# Substitutions in a nanobody against a Streptomyces anti-sigma factor antagonist

The target was an anti-sigma factor antagonist from Streptomyces: MNDIPREDRPNHLSVEPRVVDGVLVVAVEGEIDHDVKDVLSQALLFDDRAPAPPRIVADLSGVSFMDSSGVNVFVTAHRRVSGAQGWLRIAGAQESVVRLLRLVGIDEIISCHATVQEALNA

Starting nanobody (numbered sequentially, not by an antibody scheme): QVQLVESGGGMVQPGGSLRLSCAASGFTFSDYFMSWVRRAPGKGPEWVSTIILDDGYANYADSVKGRFTISRDNAKNTLYLQMNSLKPEDTALYYCAAIDSSRYTAHWGQGTQVTVSS

The two are predicted to dock like this:
Amino acid sequence: MNDIPREDRPNHLSVEPRVVDGVLVVAVEGEIDHDVKDVLSQALLFDDRAPAPPRIVADLSGVSFMDSSGVNVFVTAHRRVSGAQGWLRIAGAQESVVRLLRLVGIDEIISCHATVQEALNA
Amino acid sequence: QVQLVESGGGMVQPGGSLRLSCAASGFTFSDYFMSWVRRAPGKGPEWVSTIILDDGYANYADSVKGRFTISRDNAKNTLYLQMNSLKPEDTALYYCAAIDSSRYTAHWGQGTQVTVSS
Repeated sequence: MNDIPREDRPNHLSVEPRVVDGVLVVAVEGEIDHDVKDVLSQALLFDDRAPAPPRIVADLSGVSFMDSSGVNVFVTAHRRVSGAQGWLRIAGAQESVVRLLRLVGIDEIISCHATVQEALNA
Repeated sequence: QVQLVESGGGMVQPGGSLRLSCAASGFTFSDYFMSWVRRAPGKGPEWVSTIILDDGYANYADSVKGRFTISRDNAKNTLYLQMNSLKPEDTALYYCAAIDSSRYTAHWGQGTQVTVSS
């Protein structure tokens, strides 16, 4: 009955995309660090050939920790979405994550909202 | 021991230019986001600029956009702020900050004074 703890770690991050009225809403759960940055980055991709500009809400309400790797992912996604005449918004970020975004000045370029619904209606 | 030492401040007339430097030691400089923050007398800190990506991509407060340019030299462990078209409202103590993302806080220098007056 006593299992030895696994040495390989499962993905600390899960992402669940859904589309709400033409907006991609990416629900993110877990911790955002270097080990999972590619998972997050891929979840924020969009089809450059699509006729409508990309519109993305990152729902961070389930994110308990984020470091510089996460900031780099969001900044890179913001540049790509803006270059395609779209937008990226953050919703539901917990106080510690909001504090990091403010320390680096990212809240000046990526709008942060208390809820997904507010981000959708912004 | 993390150390950040700002220099390059001084007195300048409106419309003038200054270049600030921040010498860093005690940490792996290239791993950190680096920012400039300023504090005018009797006021709280105001974020000025952060250099974000390795290619030099940076963001600026609206009040300084187009006038200030942030840059870094990772080989010299030095952060810079080129300030052009200075205005009296730019008068402040300017701090270099290294962002400690794991603790959600920043390491600060002692600041360098910029005074813009005629």

All structures and outcomes were computed predictions, not experimental measurements.

## 1. Ile99Phe

Ile99Phe, in the binder's CDR3, scored below the starting design, which remained the parent sequence. Ile99 had rested against target Leu103 and Val104, whereas the variant could not be placed reliably. A rigid ring may have fitted this aliphatic patch poorly.

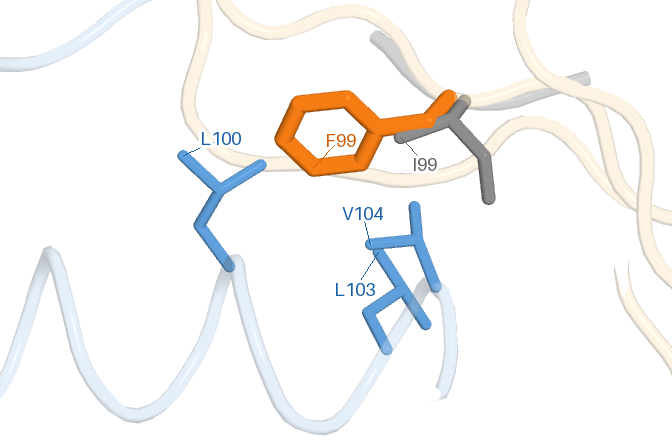
Ile99Phe, with the old side chain gray, the new one orange, and target Leu100, Leu103 and Val104 blue. The close-ups each come from a single predicted structure, whose polar contacts are dashed; the text goes by what most predictions agree on, which may be fewer bonds.

## 2. Ile99Trp

Ile99Trp also ranked worse, and its binding mode was uncertain. Both aromatic replacements were hydrophobic, so size or shape probably mattered beside target Leu103 and Val104.

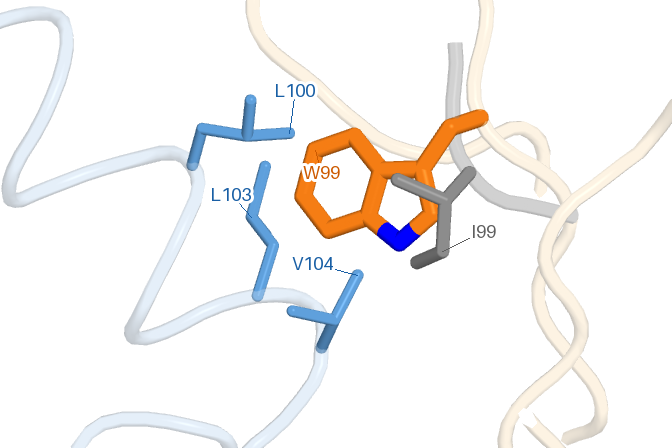
Ile99Trp overlaid on the parent pose, near target Leu100, Leu103 and Val104.

## 3. Tyr104Lys

With Tyr104Lys in CDR3, the modelled interaction got weaker. The tyrosine had contacted target Phe65, Ser96 and Leu100 and hydrogen-bonded to the Met66 backbone. No dependable pose emerged with lysine, whose charge perhaps suited that largely nonpolar surface poorly.

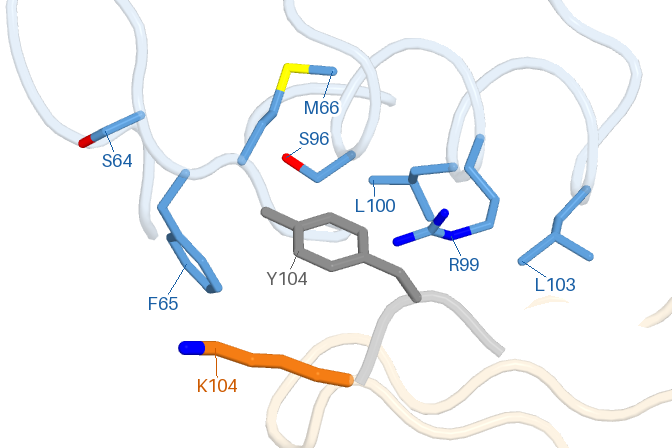
Tyr104Lys overlaid on the parent pose, near target Phe65, Met66, Ser96 and Leu100.

## 4. Phe33Leu/Ile99Phe/Ser102Ile

Phe33Leu/Ile99Phe/Ser102Ile was less likely to bind, by the model, and had no clear placement. In CDR1, Phe33 had touched target Ser68, Val71, Asn72 and Val104, while CDR3's Ser102 had only grazed target Phe65. Ile99Phe, already unfavorable alone, could have explained the decline.

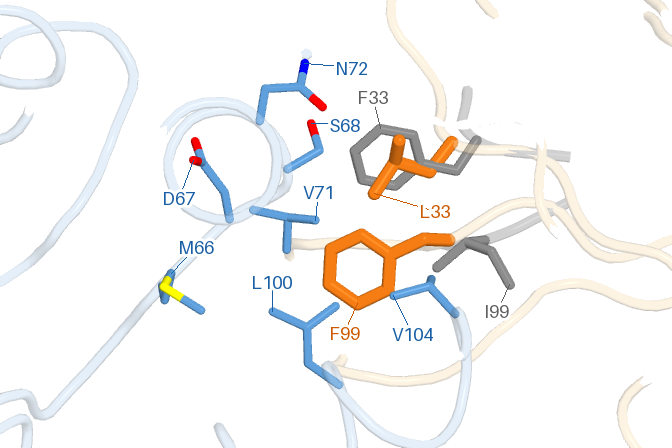
Phe33Leu and Ile99Phe near target Ser68, Val71, Asn72 and Val104.

## 5. Phe33Tyr/Ser35Thr/Tyr104Glu

Phe33Tyr/Ser35Thr/Tyr104Glu scored below the parent sequence. It added a hydroxyl near target Val71 and a methyl near target Leu103, both in CDR1, and replaced the ring against target Phe65 with an acid. Without a trustworthy pose, the cause stayed unresolved.

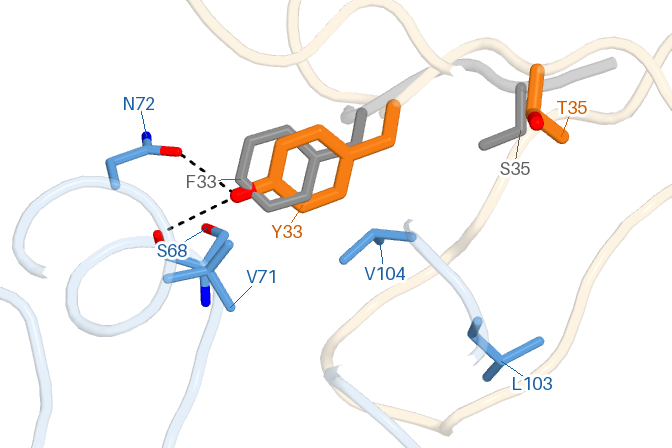
Phe33Tyr and Ser35Thr near target Ser68, Val71, Leu103 and Val104.

## 6. Phe29Ile

Phe29Ile, in CDR1, left the ranking essentially unchanged and was not kept. Neither side chain made a persistent contact with the target.

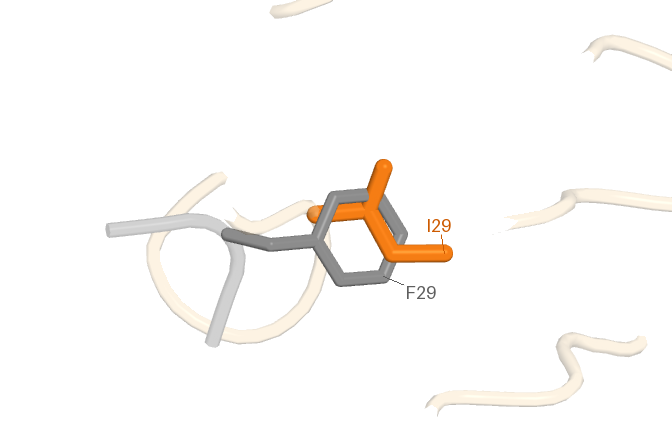
Phe29Ile, with no target residue near enough to draw.

## 7. Phe29Ile/Tyr57Trp/Asp100Ala

Phe29Ile/Tyr57Trp/Asp100Ala ranked better and became the parent sequence. In CDR2, Trp57 met target Val75 and Arg79, as tyrosine had. In CDR3, Ala100 brushed target Asp67 and Ser68, where aspartate had made no lasting contact. A broader ring, or removal of a negative charge near Asp67, may have helped; Phe29Ile had been neutral alone.

Elsewhere, binder Ser35 gained a hydrogen bond to the target's Leu103 backbone, Ile99 exchanged target Val104 for Leu100, and Ser101 traded its bond to target Ser68 for contact with Phe65. Binder Asn59 lost target Ile109.

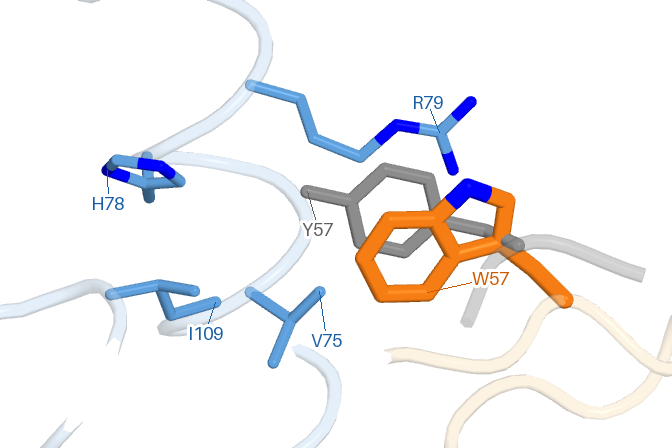
Tyr57Trp near target Val75, His78, Arg79 and Ile109.

## 8. Ile99Leu/Arg103Phe/Ala106Gly

The modelled interaction got much weaker with Ile99Leu/Arg103Phe/Ala106Gly, all in CDR3. Binder Arg103 had formed a salt bridge with target Glu31 and leaned on Phe65. Phenylalanine could not supply that charge, a plausible cost, but the pose was uncertain and both other substitutions altered residues beside target Leu103.

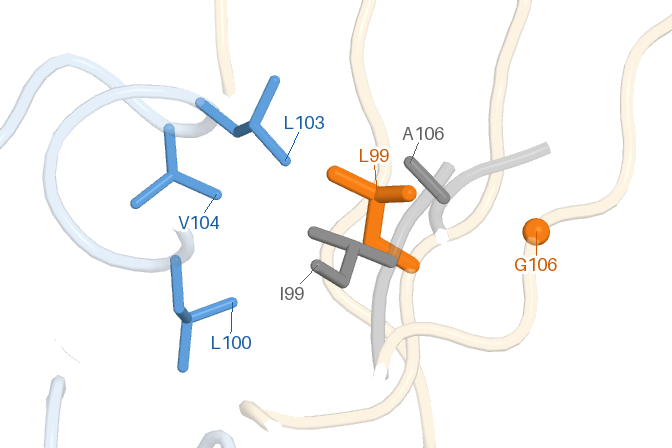
Ile99Leu and Ala106Gly near target Leu100, Leu103 and Val104.

## 9. Trp57Tyr/Ser101Gly/Arg103Leu

Trp57Tyr/Ser101Gly/Arg103Leu ranked far worse, with no reliable placement. It shrank the ring facing target Val75, removed the serine side chain beside target Phe65 and Asp67, and again took away target Glu31's charged partner. Any of these could have contributed.

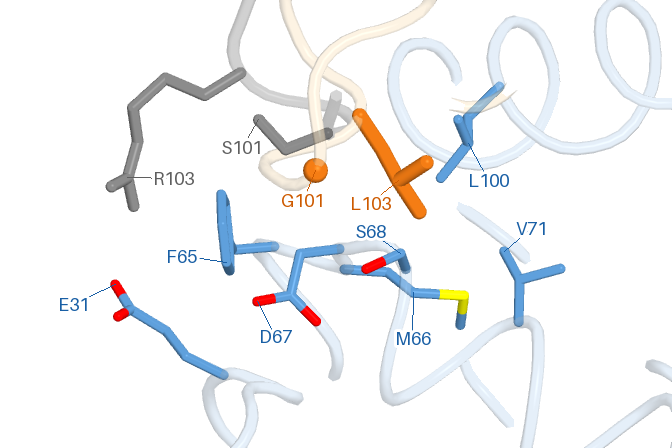
Arg103Leu and Ser101Gly overlaid on the parent pose, near target Glu31, Phe65 and Asp67.

## 10. Phe33Leu

Phe33Leu alone scored above the parent sequence and was carried forward. Leucine kept the ring's contacts with target Ser68, Val71 and Val104, while binder Ile99 returned from target Leu100 to Val104. These similar contacts did not clearly explain the gain. The same substitution had appeared in variant 4, showing how a combination could hide a useful change.

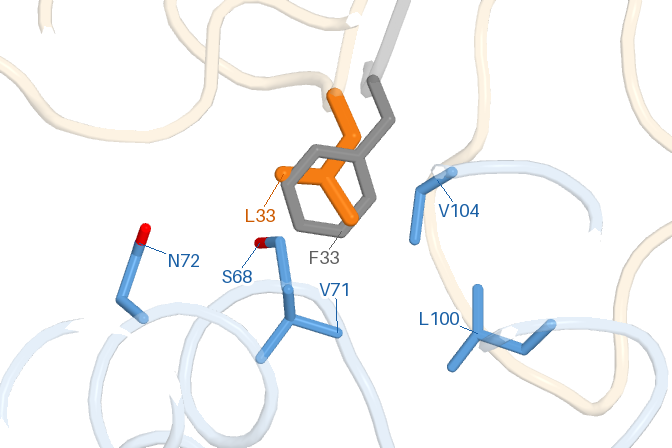
Phe33Leu near target Ser68, Val71 and Val104.

## 11. Gly26Asp/Ile52Ser/Ala106Gly

By the model, Gly26Asp/Ile52Ser/Ala106Gly was far more likely to bind, and it became the parent sequence. In CDR2, Ser52 gave up isoleucine's contacts with target Val75 and Ile106, and Leu53 left target Asn72, Val75 and Arg79. Meanwhile, binder Trp57 reached target Val71 and hydrogen-bonded to Asn72, and binder Asn59 regained target Ile109.

The smaller residue at 52 may have made room for the tryptophan. Neither Asp26 in CDR1 nor Gly106 in CDR3 held a target contact, but no substitution was tested separately.

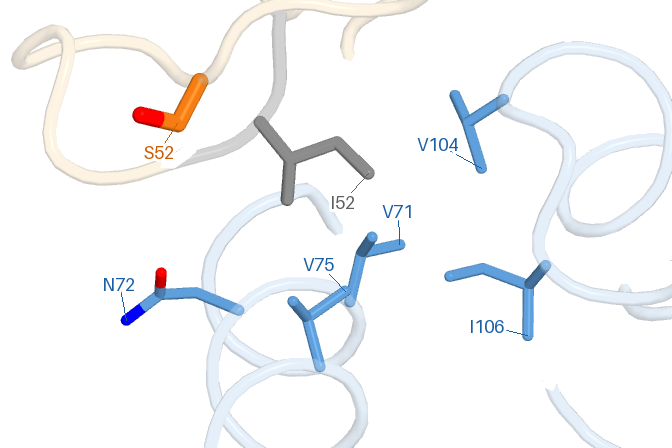
Ile52Ser near target Val71, Asn72, Val75 and Ile106.

## 12. Gly56Asp

Gly56Asp, in CDR2, ranked worse. Both residues only skimmed target Arg79, and no salt bridge formed. Binder Leu33, Ala100 and Ser101 lost their respective contacts with target Val104, Ser68 and Phe65, suggesting that glycine's flexibility had helped seat the wider interface.

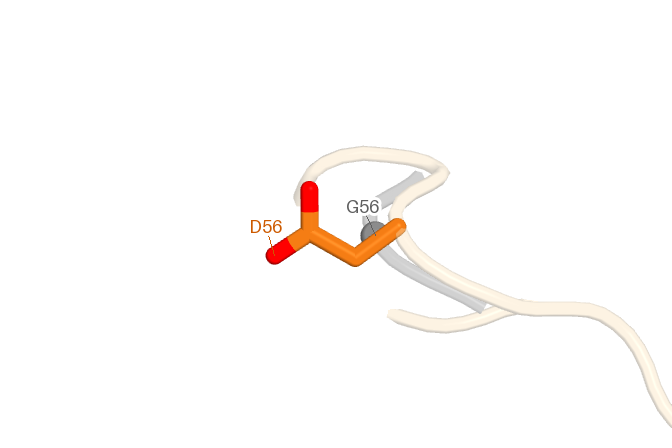
Gly56Asp, with no target residue near enough to draw.

## 13. Trp57Asp/Ala100Tyr/Arg103Tyr

Trp57Asp/Ala100Tyr/Arg103Tyr scored far below the parent sequence and gave no convincing pose. It removed the ring covering target Val71 and Val75 and the charge paired with target Glu31. Tyrosine at 100 may also have crowded the backbone hydrogen bond to target Ser68.

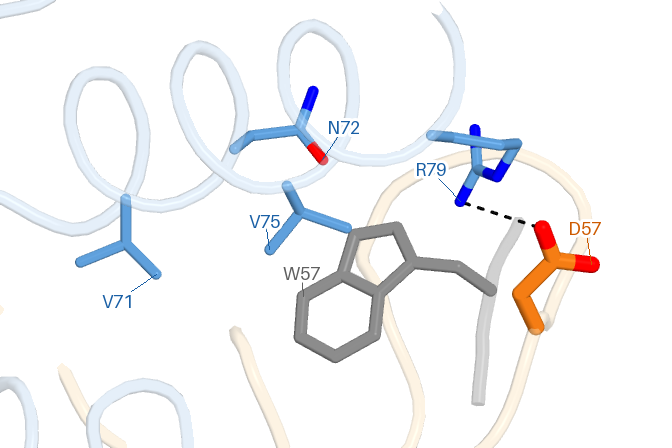
Trp57Asp near target Val71, Asn72, Val75 and Arg79.

## 14. Ile29Phe/Leu53Gly/Trp57Tyr

Ile29Phe/Leu53Gly/Trp57Tyr made the modelled interaction much weaker. Tyr57 retained only target Arg79, losing Val71, Val75 and the Asn72 hydrogen bond. Gly53 lost leucine's contact with target Ser68, and position 29 stayed out of contact. Binder Trp47 gained a bond to the target backbone while Ser35 lost one. Reduced CDR2 packing seemed the likeliest cause.

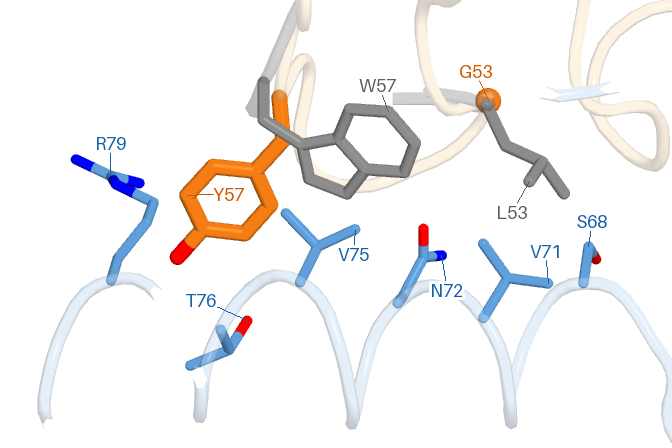
Trp57Tyr and Leu53Gly near target Ser68, Val71, Asn72, Val75 and Arg79.

## 15. Leu33Trp/Thr50Phe/Ser102His

Leu33Trp/Thr50Phe/Ser102His ranked far worse, and the binder shifted. Both large aromatics found hydrophobic partners, including target Ile106, but Phe50 in CDR2 lost threonine's hydrogen bond to the target's Val104 backbone. Binder Trp57 also lost target Val71 and Asn72.

In the parent sequence, Ser102 had bonded to the target's Met66 backbone and nestled against Ser96, Val97 and Leu100; histidine made only a backbone bond to target Asp67. Added bulk apparently displaced well-fitted contacts.

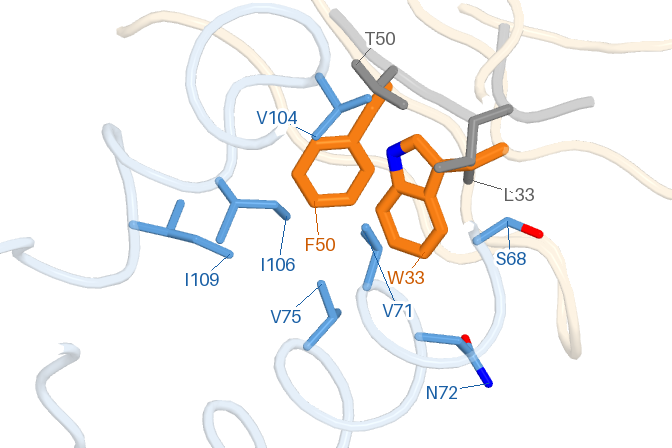
Leu33Trp and Thr50Phe near target Val71, Val75, Val104, Ile106 and Ile109.

## 16. Trp57His/Ala58Trp/Ser101Val

The model rated Trp57His/Ala58Trp/Ser101Val much less likely to bind and could not settle its position. Histidine offered less surface to target Val71 and Val75, while the other substitutions added bulk near target Arg79 and Phe65. Their effects could not be separated.

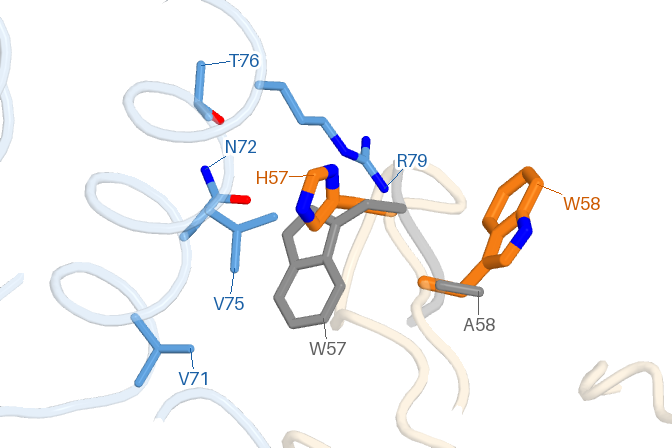
Trp57His and Ala58Trp overlaid on the parent pose, near target Val71, Val75 and Arg79.

## 17. Leu53Lys/Gly56Leu/Ser102Arg

Leu53Lys/Gly56Leu/Ser102Arg scored below the parent sequence. In a shifted pose, Arg102 formed salt bridges with target Glu31 and Asp33 but abandoned serine's bonds to Met66. Lys53 lost target Ser68, Leu56 only grazed target Arg79, and the contacts lost in variant 12 disappeared again. The new charge pairs apparently did not offset these losses.

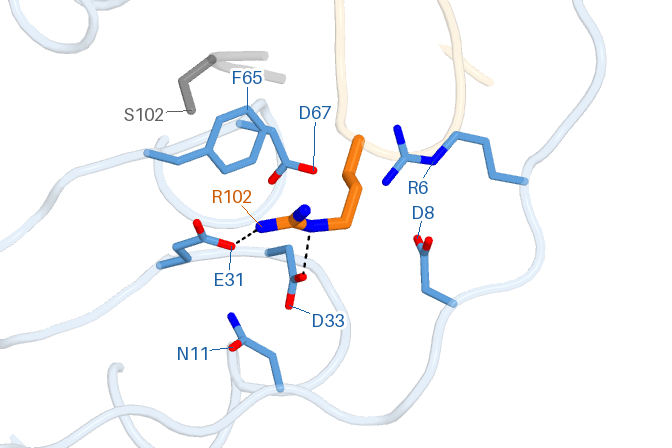
Ser102Arg, with the old binder overlaid on the new pose, near target Glu31, Asp33, Phe65 and Asp67.

## 18. Ser102Tyr

Ser102Tyr alone made the modelled interaction far weaker. Serine's close fit against target Met66, Ser96, Val97 and Leu100 gave way to glancing contact with Phe65 and Asp67. Binder Leu33, Ala100 and Ser101 again lost contacts. The site probably lacked room for a ring, consistent with the histidine and arginine variants.

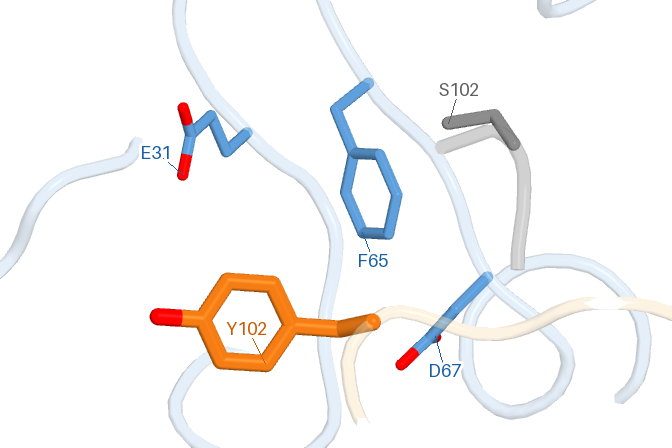
Ser102Tyr, with the old binder overlaid on the new pose, near target Glu31, Phe65 and Asp67.

## 19. Leu33Trp/Trp57Tyr/Ser101Ile

Leu33Trp/Trp57Tyr/Ser101Ile ranked far worse and lacked a dependable pose. It enlarged side chains facing target Val104 and Phe65 and removed the indole bonded to target Asn72. Crowding and lost packing were both plausible causes.

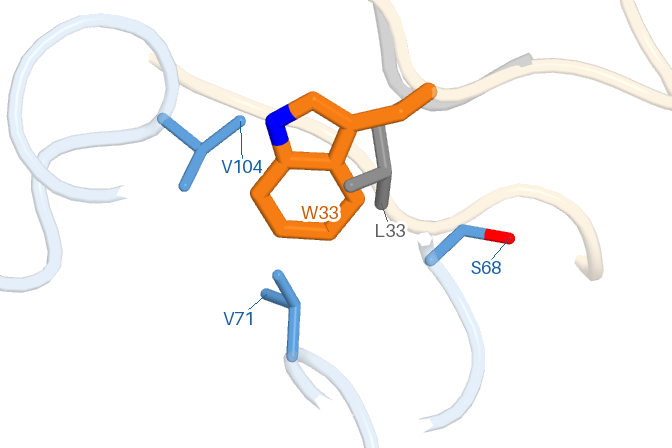
Leu33Trp overlaid on the parent pose, near target Ser68, Val71 and Val104.

## The final design and the target's preferences

The best design, variant 11, ranked far better than the start and had a confidently predicted interface. It carried Gly26Asp/Phe29Ile/Phe33Leu/Ile52Ser/Tyr57Trp/Asp100Ala/Ala106Gly.

Final sequence: QVQLVESGGGMVQPGGSLRLSCAASDFTISDYLMSWVRRAPGKGPEWVSTISLDDGWANYADSVKGRFTISRDNAKNTLYLQMNSLKPEDTALYYCAAIASSRYTGHWGQGTQVTVSS

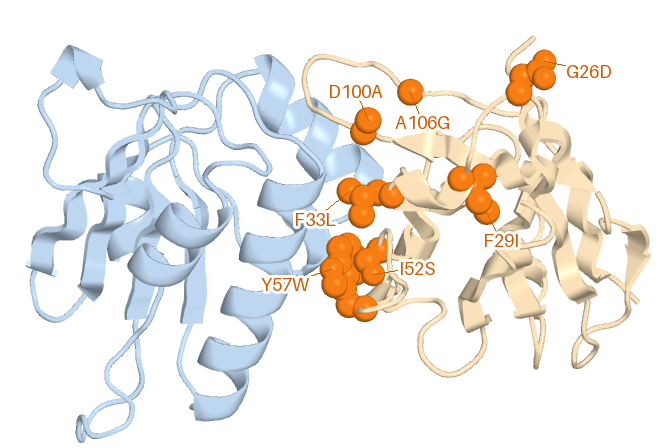
The final complex, with the target pale blue, the binder pale orange and side chains differing from the start as orange spheres.

Against the target's helices, the predictions favored hydrophobic side chains of fitting size: leucine at binder position 33, isoleucine at 99 and tryptophan at 57, the last perhaps helped by a small residue at 52. Binder Ser35 and Thr50 supplied hydrogen bonds to the target backbone, while framework Trp47 and Trp108 added packing.

Along the target's Phe65 to Ser68 stretch, they favored small CDR3 residues, Ala100, Ser101 and especially Ser102, followed by a positive Arg103 to pair with target Glu31.

Single substitutions argued against aromatics at binder position 99, tyrosine at 102 and aspartate at 56. Lysine at 104 was also unfavorable, although Tyr104 was not among the final design's main contacts. Evidence against replacing Trp57 or Arg103, or enlarging Leu33, Thr50 or Ser101, came only from combinations and was less certain.